# Pairing a minibinder with a pilus chaperone strand

An exposed β-strand poses a double chemical problem. Its backbone offers hydrogen bonds that demand precise alignment, while its side chains present greasy and charged groups that a partner must accommodate as water is displaced. That was the problem facing a 92-residue minibinder against the pili assembly chaperone N-terminal domain-containing protein of Pontixanthobacter aquaemixtae. Every structure and binding outcome here was computed rather than measured.

The target sequence: MALAAAPAVAVGLSPLEKGGLTDSASKAFYLTVINPYNDVREFKLYVERSDGSQVEIRPQRLRIAGQKQRRVLVILNDLAPGEAKTVRVCASLAKQQGIINARVCSDLSARRVDRRAVEPGDGN

The starting binder: SPFYEITANQPLTKKQLKHFKENIELYKAMLYELFAPSGLPDLVFAKAKDDGSIEITVRFILTEKNKKRSKQQRKELEKKLEKFVKEEIVGQ

The predicted pose of the binder on its target:
């Protein structure tokens, strides 16, 4: 007999951490934004850290039906061969309710393979 | 690390703001104690702003092990912070 557990969350964002490899200058991730409320709400996503990082979020704002979820696309661009980047993407309600605002932040990591290092001869 | 963070912004009267400023370290300590049973906060921040309001932030680090419990607790954490501000800071 499975115990039914109904998770109650303010704002959800999944996955919390995700890493990936790419052989090009770009790596894409999906993040899922979860609306725990009973009505339609608008959410916003943004990059917390962007020290010259080229990060796209599509869409940055979205409306989600009560108790439903939607995916967004996050693309890390401008990776040099061998480079690794980690970015933090956060989701919150676009419109604050009362005095409280809450956010959840996920960390995404991408590494571009360096093809010159993948097939070393004798010395690498 | 991934985190969940709640922030309260509350306008105060001049008298309330003066009292808040005089007791800011006490309020931070009370907040750490208030939230400790839910998992020790990574950060508690409290600030009096130039516009006559205060900002209070409480942050919790999320892991794969604790993310499900944290989701179930989040509405309660938001209510707990709101109640603290209304009762302990505004109600002074």

The binder's first strand paired with the target's backbone from Ile99 to Cys105. Its second helix lay alongside, reaching from target Leu16 to target Ile99 and Ile100. Each trial began from the best design so far, which we will call the parent.

## The paired strand and its neighbouring helix

The first trial combined E5K and V85S, and predicted binding deteriorated sharply. In the parent, strand residue Glu5 formed a salt bridge with target Arg103, and helix residue Val85 rested against target Ile99. The variant could not be placed reliably on the target. Lysine may have repelled the arginine, and serine offered less nonpolar surface, but their effects could not be separated.

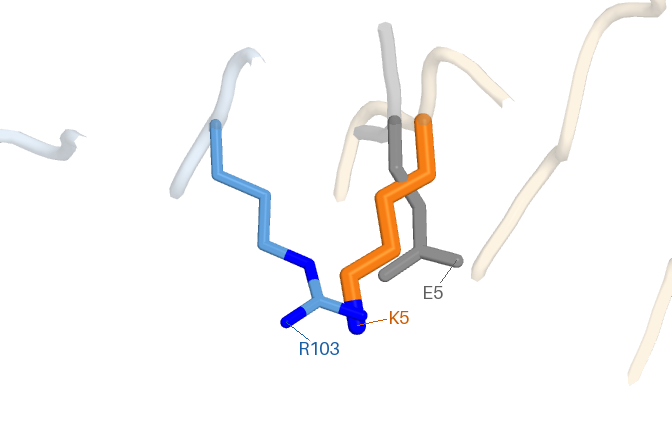
E5K beside target Arg103, with the variant overlaid on the parent's pose, the old side chain gray, the new one orange and the target residue blue. In every panel, a dashed line is a polar contact in that particular model; some don't hold up in repeat predictions, and the text doesn't count them.

For K71M with R74Q, both in the second helix, the predicted change in binding was an increase. Binder Gln74 kept the arginine's hydrogen bond to the backbone of target Val11 and added packing against target Ala10. Binder Met71, like the lysine before it, only grazed the target. Uncharged side chains may have suited this largely nonpolar stretch better. Both substitutions were carried forward.

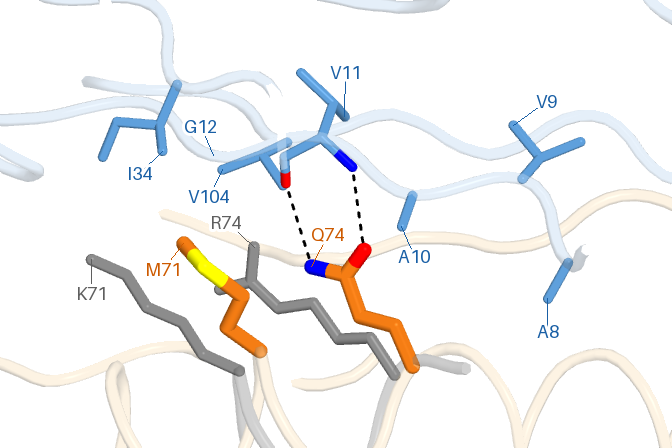
K71M and R74Q near target Ala10, Val11, Gly12 and Ile34.

L62N with K67S was predicted to make a looser binder than this new parent. Binder Leu62, in a loop, and Lys67, in the helix, had both leaned on target Leu16. Asparagine maintained contact but serine did not, and binder Gln74 lost its hold on target Ala10 and Val11. Small polar groups probably covered the target's leucine less well.

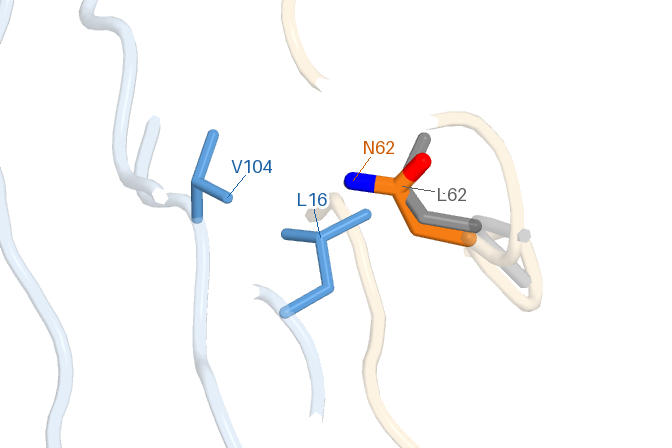
L62N beside target Leu16 and Val104.

A8D, in the first strand, gave a far worse predicted binder. The alanine had only brushed target Ile99 and Ile100. Aspartate pressed against Ile100, while binder Leu81 lost that residue and binder Glu82 and Val85 lost target Ile99. A carboxylate among these hydrocarbons seems to have disrupted the helix's packing.

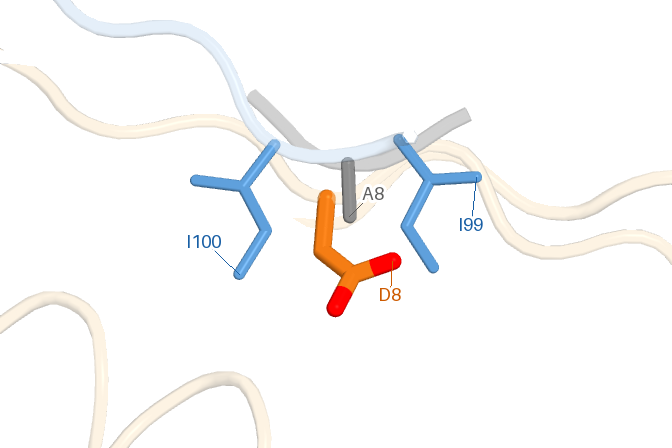
A8D beside target Ile99 and Ile100.

With E64Y and E78L in the second helix, predicted binding deteriorated. Binder Tyr64 gave up a faint contact with target Leu16. Binder Leu78 kept the glutamate's contact with target Ile100 and also reached Ala8, Val9 and Ala102, although binder Glu82 lost target Ile99. The broader packing did not translate into a gain, and neither substitution could be blamed alone.

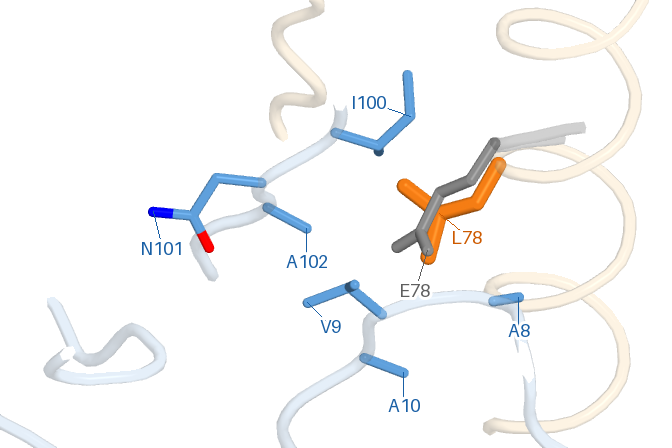
E78L among target Ala8, Val9, Ile100 and Ala102.

For K75R, in the same helix, the computed change in binding was essentially none. Arginine preserved the lysine's packing against target Ala8, and it also touched target Ala6 and hydrogen-bonded to its backbone. A bond to a loop may have earned little over one to water. The parent stayed.

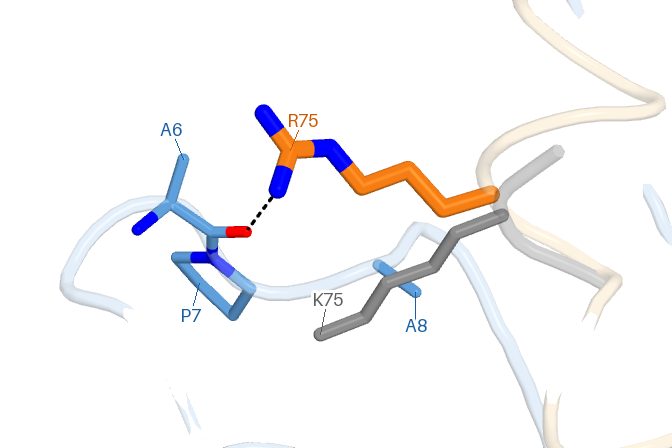
K75R near target Ala6, Pro7 and Ala8.

## Side chains along the first strand

Y4L with E5S was expected to make a much looser binder. Binder Tyr4 had lain against target Ala102 and Val104, whereas leucine scarcely reached the target strand. Binder Ser5 retained backbone pairing and packing with target Arg103 but could not form the salt bridge, and binder Ile6 lost target Ala102. Backbone pairing apparently could not make up for the missing side-chain interactions.

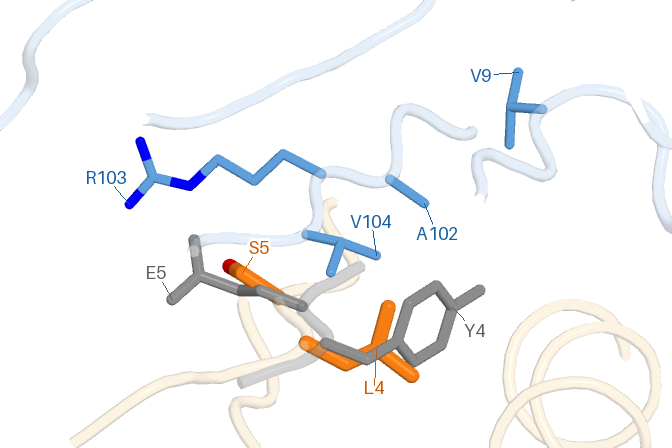
Y4L and E5S opposite target Ala102, Arg103 and Val104.

I6Y gave a worse binder in the prediction. The tyrosine contacted target Ala102 as the isoleucine had, but binder Tyr4 lost its contact there. The larger ring may have crowded its neighbour, a cost that new contacts from binder Met71 to target Gly12 and Pro36 did not offset.

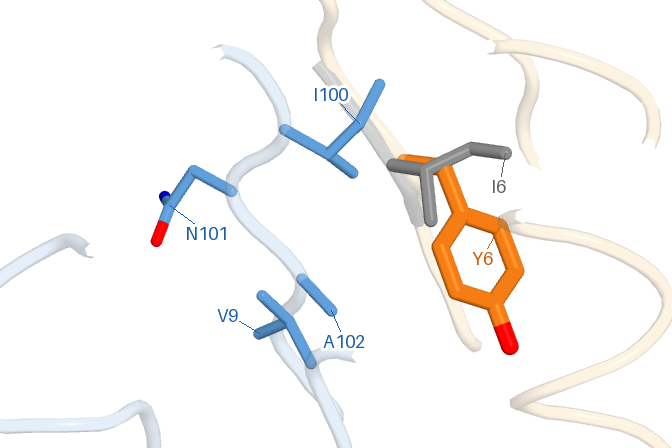
I6Y near target Val9, Ile100, Asn101 and Ala102.

## Along the second helix

With E78A, predicted binding improved over the parent. The glutamate had packed against target Ile100, while alanine only skimmed target Pro7, Val9 and Ile100. Elsewhere, binder Leu62 reached target Val104, binder Lys67 hydrogen-bonded to target Ser14, and binder Met71 met target Ile34. Removing a charge from nonpolar surroundings may have helped. Leucine had removed it too, so either small size mattered or the accompanying E64Y had masked a benefit. E78A was carried forward.

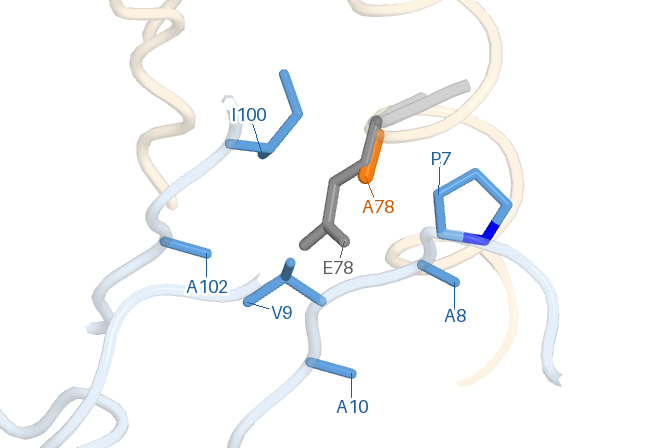
E78A among target Pro7, Val9 and Ile100.

For S70Y, the predicted change in binding was negligible. Neither serine nor tyrosine made a lasting contact with the target. Binder Leu62, Lys67 and Lys79 lost their respective contacts with target Val104, Ser14 and Ala6, apparently at little cost. The parent was retained.

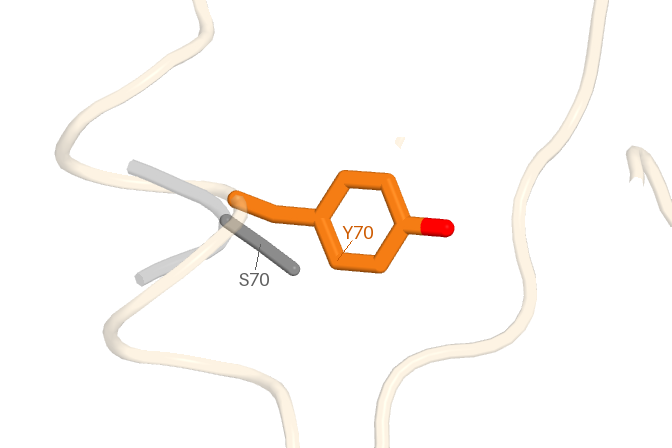
S70Y, with no target residue close enough to be drawn.

Q74F with E82M was predicted to loosen binding greatly. Binder Phe74 still touched target Ala10, but its ring could not donate the hydrogen bond to the backbone of target Val11 that arginine and glutamine had both supplied. Binder Met82 kept target Ile100 but lost the glutamate's contacts with Pro7 and Ile99. Either change could have weakened the helix's attachment.

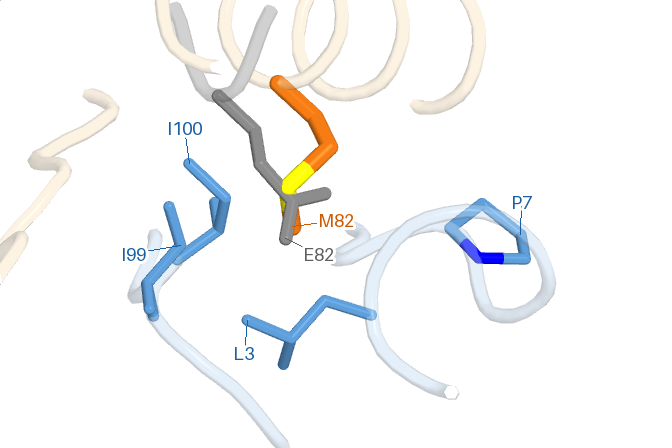
E82M near target Leu3, Pro7, Ile99 and Ile100.

## Opposite the target's arginines

F3L with E5R produced a far worse predicted binder. Binder Phe3 had lain against target Arg88, Arg103 and Cys105, beside the salt bridge made by binder Glu5. No dependable bound arrangement emerged for the variant. As with E5K, a positive charge facing target Arg103 was a plausible cause, though losing the aromatic ring may also have mattered.

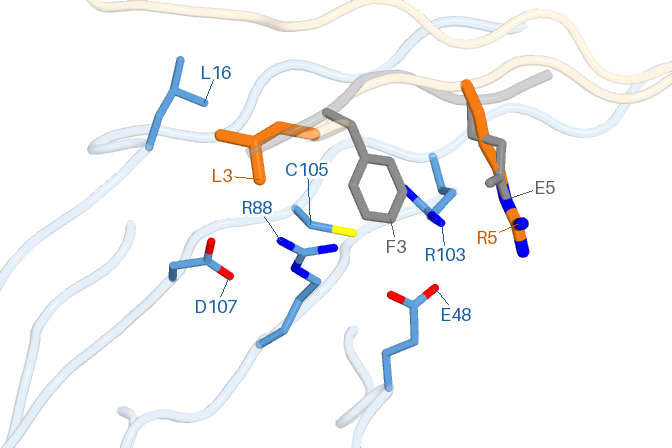
F3L and E5R near target Arg88, Arg103 and Cys105.

## Beyond the contact surface

With L26K and S70Y together, predicted binding improved. Binder position 26, in the first helix, and position 70 had no persistent target contact before or after. Because S70Y alone had made little difference to the same parent, the gain pointed to L26K, by itself or in concert with the tyrosine. The contacts did not explain it. Both substitutions were carried forward.

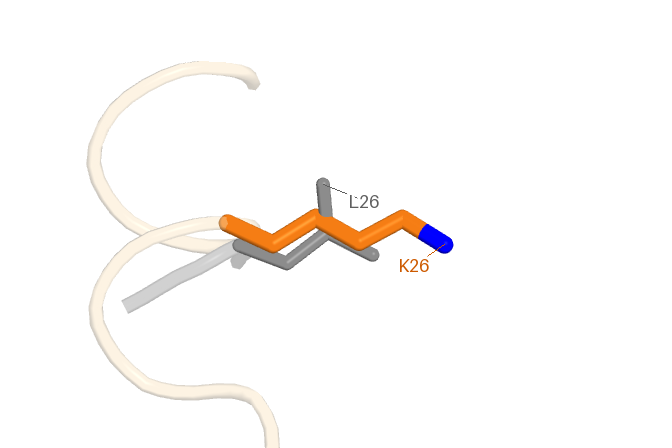
L26K, with no target residue near enough to appear.

For S53T with Q73N, the computed change in binding was about nil. These conservative substitutions, in the binder's third strand and second helix, involved side chains that engaged the target neither before nor after. The parent stayed.

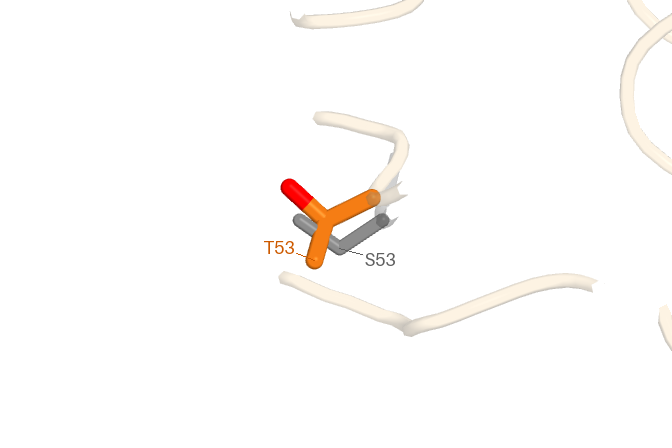
S53T, with no target residue within drawing range.

## Around the target's isoleucines

V85P was predicted to make a much looser binder. Proline lost the valine's contact with target Ile99, and the binder shifted on the target. Despite new contacts elsewhere, binder Ile6, Lys75 and Leu81 came away from target Ala102, Ala8 and Ile100, respectively. Proline lacks the backbone hydrogen that a helix normally uses, so local distortion may have compounded the lost packing.

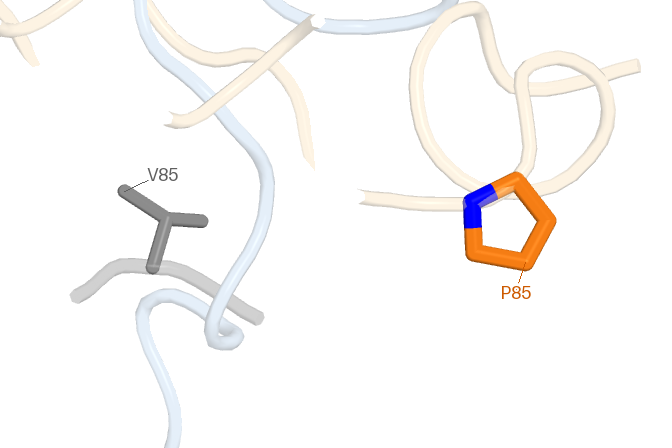
V85P, with the parent overlaid on the new pose and no target residue close enough to be drawn.

E5T with A8E gave a far worse predicted binder, with no trustworthy placement on the target. Threonine could not replace binder Glu5's salt bridge to target Arg103. Glutamate put an acid where binder Ala8 had lightly touched target Ile99 and Ile100, echoing A8D. Both may have contributed.

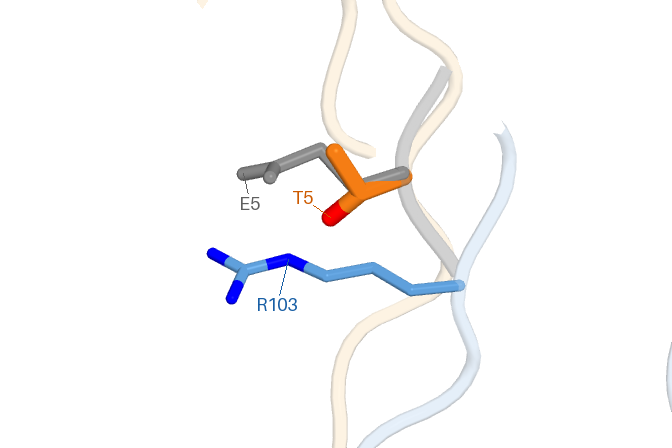
E5T beside target Arg103, with the variant overlaid on the parent's pose.

## The whole interface

The best design carried L26K, S70Y, K71M, R74Q and E78A. Its interface was modelled with confidence, and its predicted binding was far better than that of the starting design.

Its sequence: SPFYEITANQPLTKKQLKHFKENIEKYKAMLYELFAPSGLPDLVFAKAKDDGSIEITVRFILTEKNKKRYMQQQKELAKKLEKFVKEEIVGQ

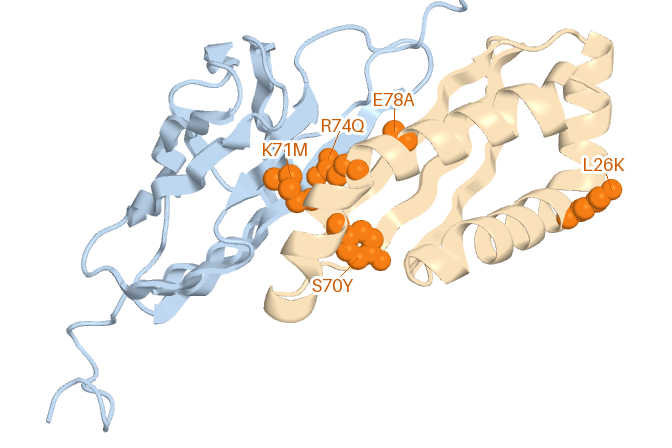
The final complex, with the target pale blue, the binder pale orange and the side chains that differ from the start as orange spheres.

The predictions favored a binder strand paired with target residues 99 to 105, carrying aromatic side chains at positions 3 and 4, glutamate at 5 opposite target Arg103, isoleucine rather than tyrosine at 6, and a small, uncharged residue at 8. Every variant lacking binder Glu5 fared far worse, although positions 3 to 5 were never changed singly.

Elsewhere on the binder, they favored leucine at 62 and lysine at 67 over target Leu16, methionine at 71 together with a neutral hydrogen-bond donor at 74, and alanine at 78. Binder Leu81, Glu82 and Val85 completed the interface against the target's isoleucines. The predictions argued against a positive charge facing target Arg103, an acid at binder position 8 and proline at 85, and they did not reliably reward added contacts.